# Shaping a nanobody interface against 5-formyltetrahydrofolate cyclo-ligase

The target is 5-formyltetrahydrofolate cyclo-ligase from Bacteroidaceae.

Target sequence: MSQNNETKIDSYITALMTVYSPATNESDATHWFSTEDVYEAIKKIDPGTSVSLEDVYNSLLMGGFRFQPRPGTLGCEFRWMFKQK

Starting nanobody, numbered sequentially along the chain: EVQLLESGGGEVQPGGSLRLSCAASGFTFSSYLMSWYRQAPGKQREWVSYISIKGHTNHAESVKGRFTISRDNAKNTLYLQMSSLRAEDTAVYYCAKLKELDRLYSGDDTKIVWGQGTLVTVKP

Predicted structure:
Amino acid sequence: MSQNNETKIDSYITALMTVYSPATNESDATHWFSTEDVYEAIKKIDPGTSVSLEDVYNSLLMGGFRFQPRPGTLGCEFRWMFKQK
Amino acid sequence: EVQLLESGGGEVQPGGSLRLSCAASGFTFSSYLMSWYRQAPGKQREWVSYISIKGHTNHAESVKGRFTISRDNAKNTLYLQMSSLRAEDTAVYYCAKLKELDRLYSGDDTKIVWGQGTLVTVKP
Repeated sequence: MSQNNETKIDSYITALMTVYSPATNESDATHWFSTEDVYEAIKKIDPGTSVSLEDVYNSLLMGGFRFQPRPGTLGCEFRWMFKQK
Repeated sequence: EVQLLESGGGEVQPGGSLRLSCAASGFTFSSYLMSWYRQAPGKQREWVSYISIKGHTNHAESVKGRFTISRDNAKNTLYLQMSSLRAEDTAVYYCAKLKELDRLYSGDDTKIVWGQGTLVTVKP
């Protein structure tokens, strides 16, 4: 069942995209955010939101963002690659 | 006990191909995101590719178009088909068991389980 409340996540992602665009590769990435980082930012704007981590994850994927391990010794920290406009 | 055993490494000429395998045991293989990493002498370990439980793949830019990750859940085996090999691909290649993609949402820092590695040498 599709709910109009889920369109709120699209508005938050649209707002995010006024400042950031999807990075196309590691050298373009200016910021590496976790799914939880984005989720917490949404909760600061709308503390009563029913948006879940999965909603954030799916919306970032649909927005063209890439999710992959950040470079470094750990290699296991998955992050979204953002490019600041 | 989780065990990952890589095989298929060896010496190969530039432009050649190899297929790496990783035999997995001790866990429900089909329920985990699986990955390949590599470490060249004197370099930091780097991510090569991953495959999700749903079969979605992602590859590091340096190997994109040349390497293909795949899995056979019936055989509990992870594969890396490598082609157009170059000298810079010389490294020990490691199989890795990662968390379920869904659990990555939570930010849990669950440790990765590594195999012992298989050496790939691309001759000049």

All structures and outcomes described here are computed predictions, and none has been checked by experiment.

## The CDR3 and CDR2 loops

Round 1 swaps L to Q at position 101, in the binder's CDR3, and predicted binding is essentially unchanged. L101 rests against the target's aromatic Y57 and F67, whereas the polar glutamine only grazes target E54. Binder L104 now packs against Y57, which may make up for the loss. The starting design remains the incumbent, the best design so far and the one on which the next swap is made.

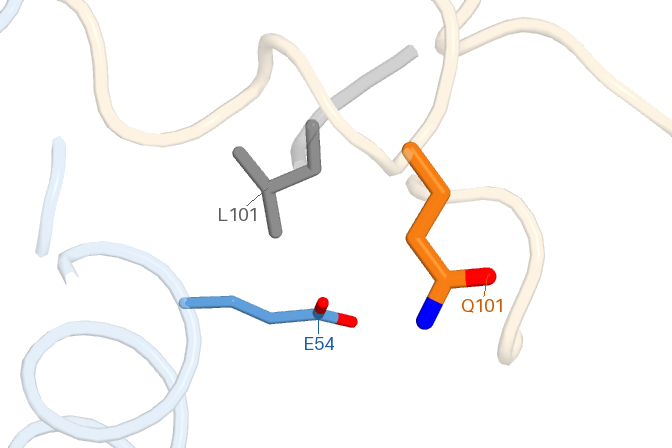
L to Q at position 101 near target E54, with the old binder laid onto the new pose, the old side chain in gray, the new one in orange and target residues in blue. Each close-up shows one of several predicted models, with close polar atoms joined by dashes; the description keeps to bonds found in a majority of the models.

Round 2, S to D at position 52 in CDR2, is predicted to improve binding. Serine has no lasting contact with the target, but aspartate forms a hydrogen bond with Y57 on a target helix. A carboxylate reaches farther than a serine hydroxyl and is a good acceptor for tyrosine, which plausibly explains the gain. Binder Y105 also acquires a backbone-to-backbone hydrogen bond with target E36. D52 is carried forward in the new incumbent.

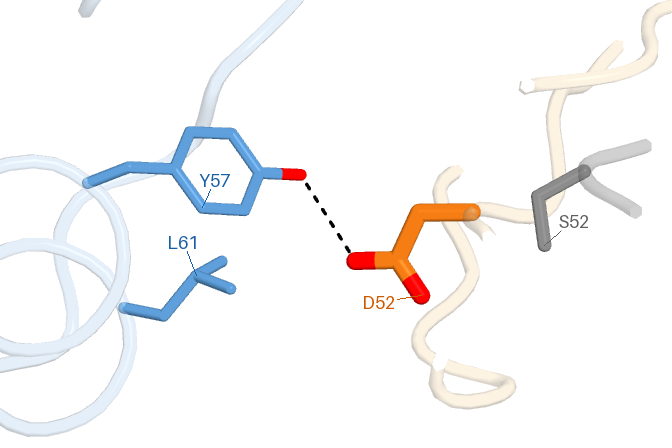
S to D at position 52, with target Y57 and L61.

In round 3, I to F at position 112 in CDR3 leaves the modelled interaction about as strong as before. Isoleucine packs against target C76, while the larger ring only brushes target F78. Binder L104 loses its contact with target F67, and binder Y105 its backbone bond to E36, at no evident cost. The incumbent keeps I112.

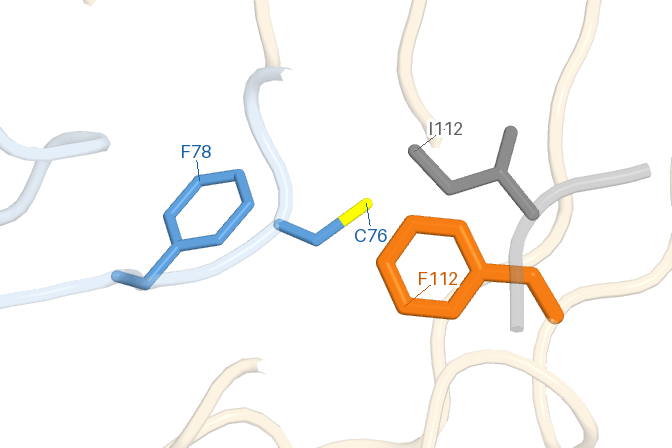
I to F at position 112, with target C76 and F78.

Round 4 changes N to L at position 58 in CDR2, and the modelled interaction gets much weaker. Binder N58 hydrogen-bonds to target R66 and Q68 and to the backbone of F67, where a loop runs into a strand. Leucine is similar in size, but its side chain can neither donate nor accept a hydrogen bond. Losing the amide is the likely cause, although the variant cannot be placed reliably on the target, so its contacts are unknown. The swap is dropped.

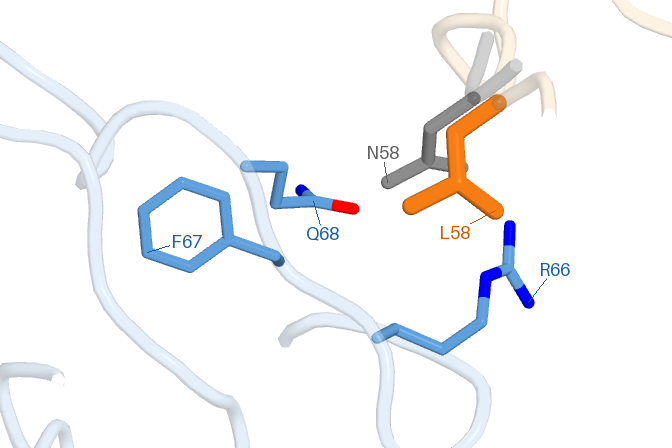
N to L at position 58, with target R66, F67 and Q68.

## Along CDR3

Round 5 tries G to A at position 107, with no appreciable effect on predicted binding. The glycine backbone hydrogen-bonds to target R79, whereas alanine makes only glancing contact with target E36 and R79. The site seems to accept a methyl group without rewarding it, and the incumbent stands.

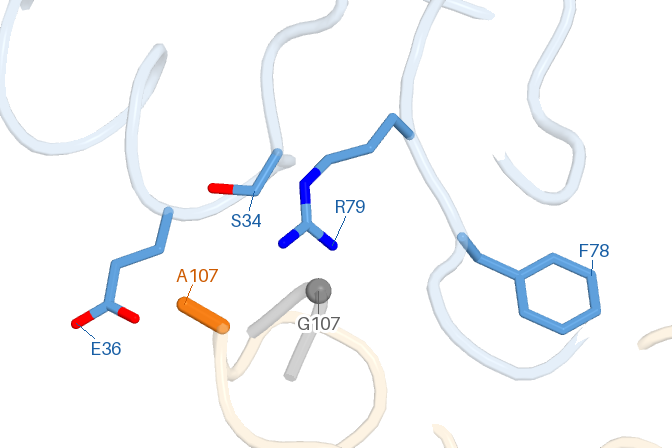
G to A at position 107, with target S34, E36, F78 and R79.

With Y to M at position 105, in round 6, the modelled interaction holds steady. Tyrosine lies against L53, E54 and Y57 on a target helix. The flexible methionine covers the same residues, adds target T35 and keeps the backbone bond to E36, suggesting that this surface does not require a ring. Elsewhere, binder N58 loses its hydrogen bond to target R66. Tyrosine is retained.

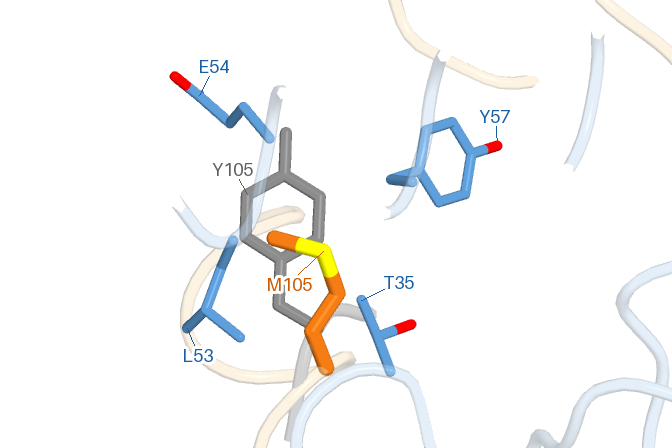
Y to M at position 105, with target T35, L53, E54 and Y57.

Round 7, G to S at position 107, is predicted neither to improve nor to impair binding. In place of glycine's backbone bond to target R79, serine merely skims target S34, E36 and R79, and its hydroxyl finds no steady partner there. The backbone bond between binder Y105 and target E36 also disappears. The incumbent is unchanged.

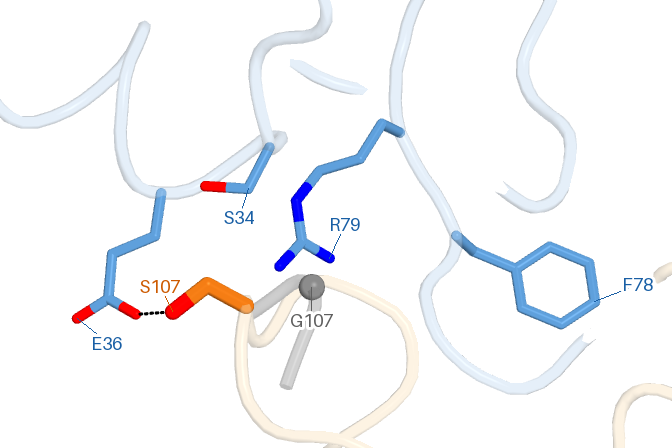
G to S at position 107, with target S34, E36, F78 and R79.

Round 8 introduces L to P at position 104, and predicted binding stays level. Leucine packs against target F67, while proline makes no persistent contact. Binder N58 lets go of target R66, and binder Y105 loses both its backbone bond to target E36 and its packing against L53. The contacts do not explain why these losses cost so little. The swap is not kept.

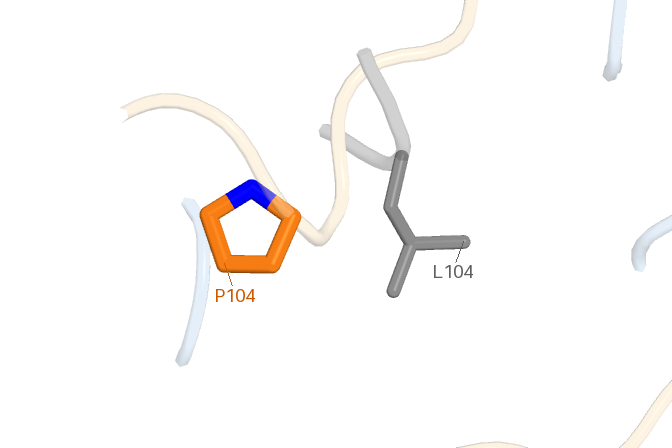
L to P at position 104, with the old binder laid onto the new pose and no target residue close enough to draw.

In round 9, L to W at position 98 makes little difference to the modelled interaction. Both side chains pack against target F78, so the larger indole gains no new partner. Meanwhile, binder N58 loses its bond to target R66, and binder Y105 its contacts with target E36 and E54. Extra bulk appears to offer no net benefit, and L98 stays.

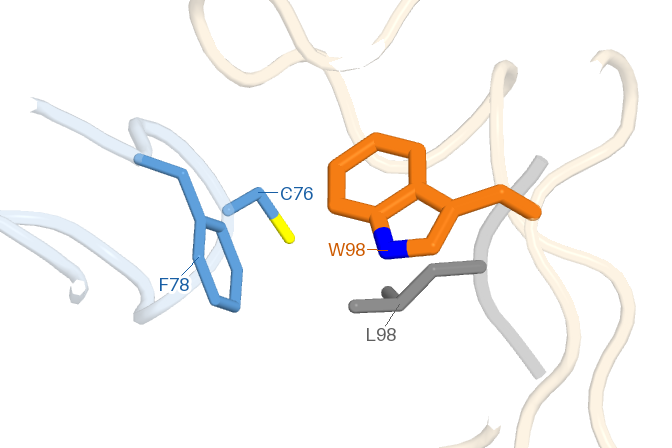
L to W at position 98, with target C76 and F78.

## Across CDR2 and CDR3

Round 10 swaps H to E at position 56 in CDR2 and is predicted to impair binding. Histidine lies against L61 on a target helix, but glutamate has no stable contact with the target. A strongly hydrated carboxylate is a poor partner for leucine, and its charge may also be unwelcome in a loop that already carries D52. The incumbent keeps histidine.

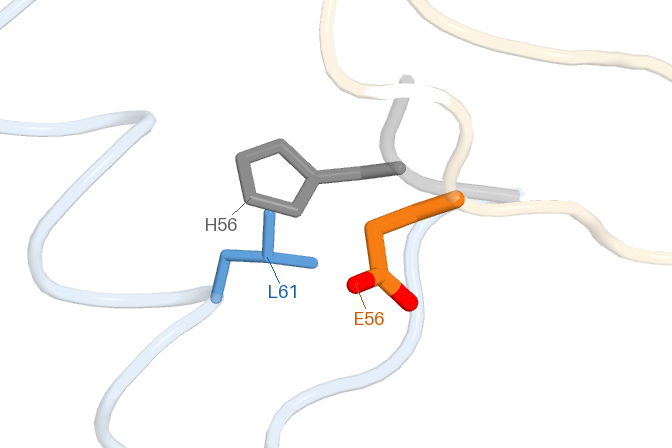
H to E at position 56, with target L61.

Round 11, G to H at position 107, leaves predicted binding where it is. Histidine preserves glycine's backbone hydrogen bond to target R79, and its ring adds no steady contact. Taken with alanine and serine, this suggests that side-chain identity matters little here. Glycine remains.

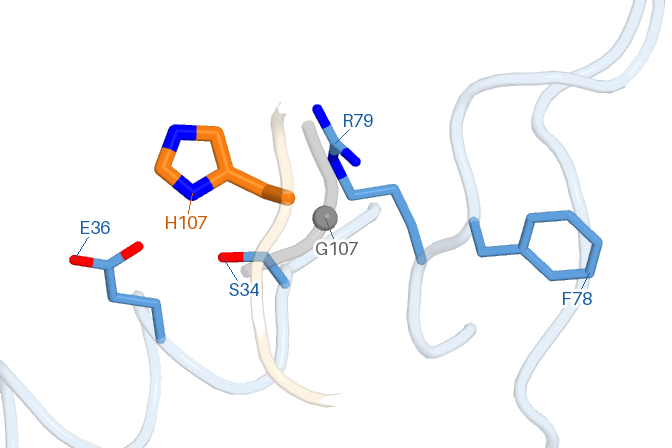
G to H at position 107, with target S34, E36, F78 and R79.

For E to S at position 100 in CDR3, round 12 shows no real change in the modelled interaction. Neither residue engages the target consistently, so removing the charge presumably leaves the interface undisturbed. The incumbent stands.

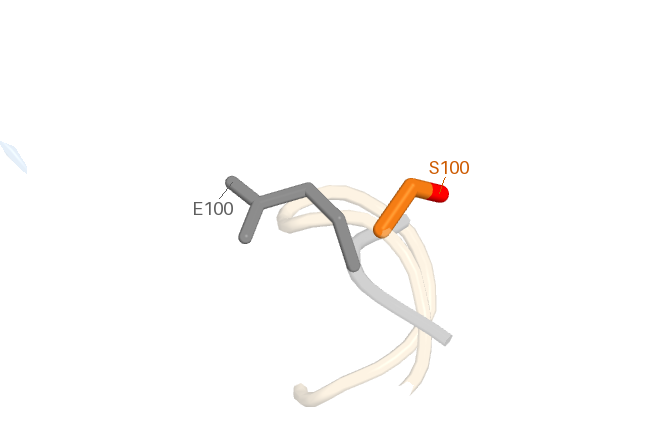
E to S at position 100, with no target residue near enough to draw.

Round 13 makes the swap Y to P at position 105, and predicted binding roughly matches the incumbent's. Proline gives up the packing against target L53, E54 and Y57, along with the backbone bond to E36. Binder N58 also loses target R66, and binder L104 loses target F67. The contacts leave this tolerance unexplained, a reminder that a well-connected residue need not be essential. The swap is set aside.

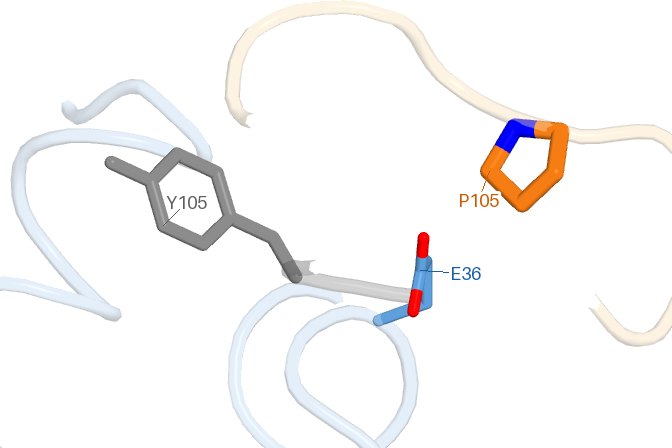
Y to P at position 105 near target E36, with the old binder laid onto the new pose.

In round 14, H to V at position 56 is neutral for predicted binding. Valine only just reaches target L61, against which histidine packs. Since reduced packing is tolerated, the penalty for glutamate may owe more to its charge than to the missing ring. H56 stays in the incumbent.

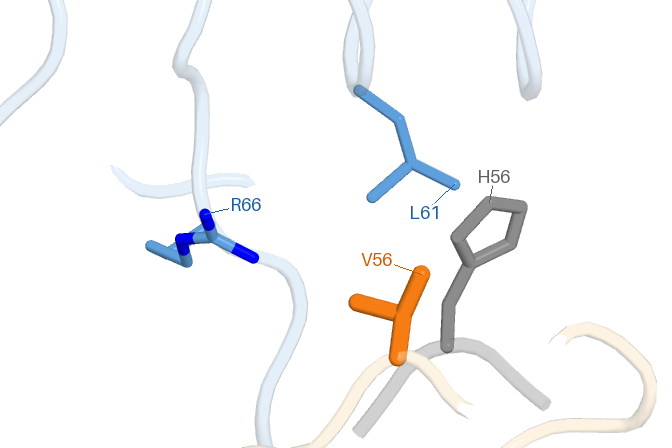
H to V at position 56, with target L61 and R66.

With N to F at position 58, in round 15, the modelled interaction gets weaker. The ring packs against target R66 but cannot reproduce asparagine's hydrogen bonds to R66, Q68 and the F67 backbone. The disturbance spreads through CDR2, as binder D52 loses target Y57 and binder H56 loses target L61. Both hydrophobic replacements therefore point to a need for polar pairing at this strand, and asparagine is retained.

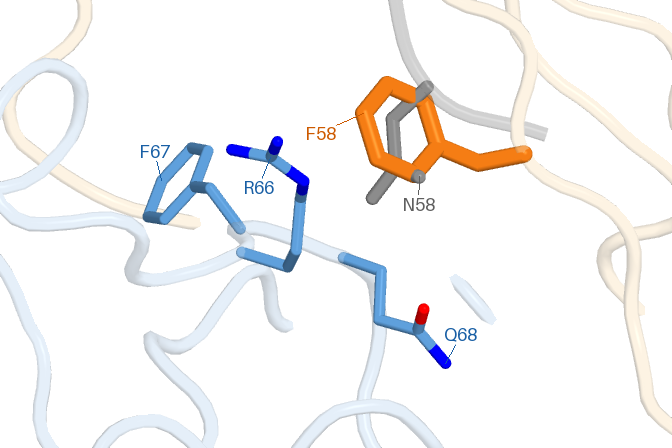
N to F at position 58, with target R66, F67 and Q68.

## The two flanks of CDR3

Round 16 reverses a charge, D to R at position 108, and the modelled interaction gets stronger. Aspartate has no steady target contact, while arginine lightly touches target C76 and E77. Binder T110 now packs against C76, although binder N58 loses its bond to target R66. A positive charge may suit the neighbourhood of the acidic E77 better than a negative one, but no salt bridge is seen. R108 joins D52 in the new incumbent.

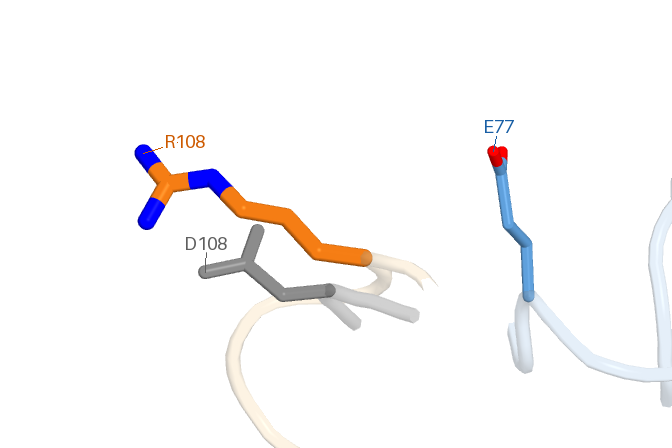
D to R at position 108, with target E77.

Round 17, L to V at position 101, is predicted to impair binding. Leucine packs against target Y57, whereas the shorter valine holds no contact. Binder Y105 also loses its packing against target T35 and its backbone bonds to T35 and E36. Glutamine is tolerated in round 1 without that Y57 contact, so lost packing alone is an incomplete explanation. Valine's branching next to the backbone may shift the loop, or the position may matter more in this incumbent. Leucine stays.

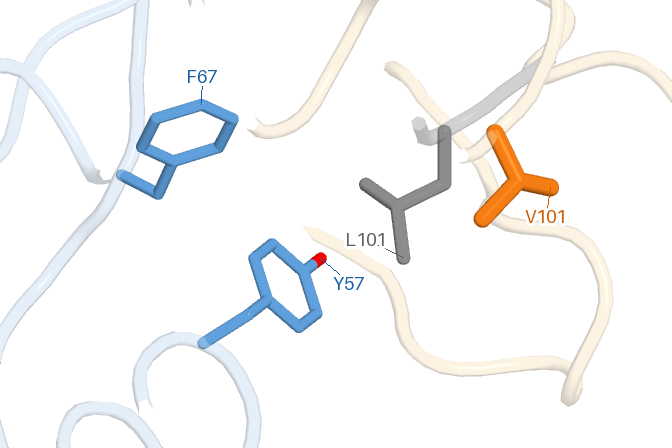
L to V at position 101, with target Y57 and F67.

Round 18 returns to I to F at position 112, and the modelled interaction gets much stronger. The side chain trades isoleucine's contact with target C76 for packing against target F78, a favorable pairing of aromatic rings. Binder L98 comes off F78, and binder L101 off target Y57. In the framework, binder E61 now packs against target E26 and hydrogen-bonds to its backbone, despite their like charges.

The same swap is neutral in round 3, and the incumbents in these two rounds differ only at position 108. R108 may therefore position CDR3 so that the ring can settle against F78. This variant becomes the incumbent.

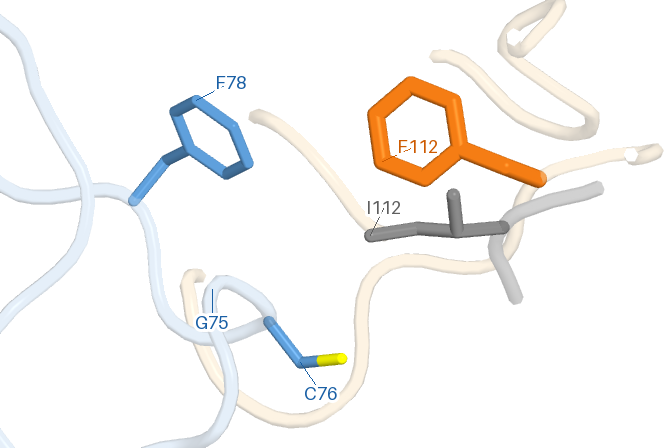
I to F at position 112, with target G75, C76 and F78.

## The whole interface

The best design of the series combines S to D at position 52, D to R at position 108 and I to F at position 112. It is predicted to bind far better than the starting nanobody, and its interface is modelled with confidence.

Final sequence: EVQLLESGGGEVQPGGSLRLSCAASGFTFSSYLMSWYRQAPGKQREWVSYIDIKGHTNHAESVKGRFTISRDNAKNTLYLQMSSLRAEDTAVYYCAKLKELDRLYSGRDTKFVWGQGTLVTVKP

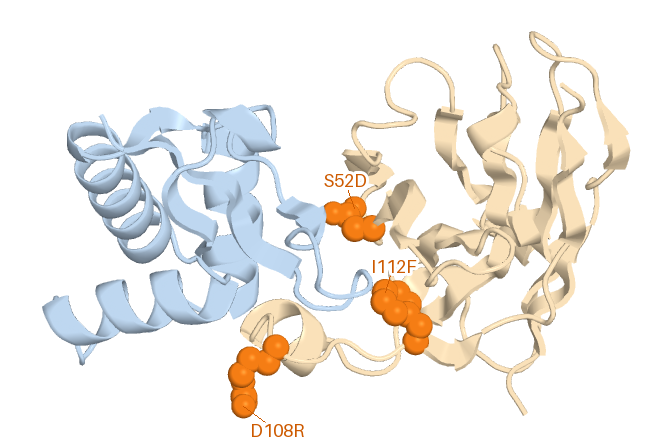
The whole final complex, with the target in pale blue, the binder in pale orange and the side chains that differ from the start as orange spheres.

In CDR2, the predictions favor well-placed polar groups. Position 58 prefers asparagine, which hydrogen-bonds to target Q68, the F67 backbone and R66, although the R66 bond can lapse without evident penalty. Position 52 benefits from aspartate as a partner for target Y57, and position 56 accepts histidine or valine beside target L61.

In CDR3, they favor arginine at 108 together with phenylalanine at 112, facing the target stretch from C76 to F78, where binder T110 also packs and hydrogen-bonds. Leucine is a sound choice at 101. Positions 98, 100, 104, 105 and 107 tolerate the swaps tried without gaining from them. Binder Y37, Q44, W47, Y50, T57 and E61 complete the interface, but like T110 they are never varied, so their preferences are unknown.

The changes to avoid, on these predictions, are hydrophobic replacements for binder N58, an acidic side chain at 56 and the short, branched valine at 101.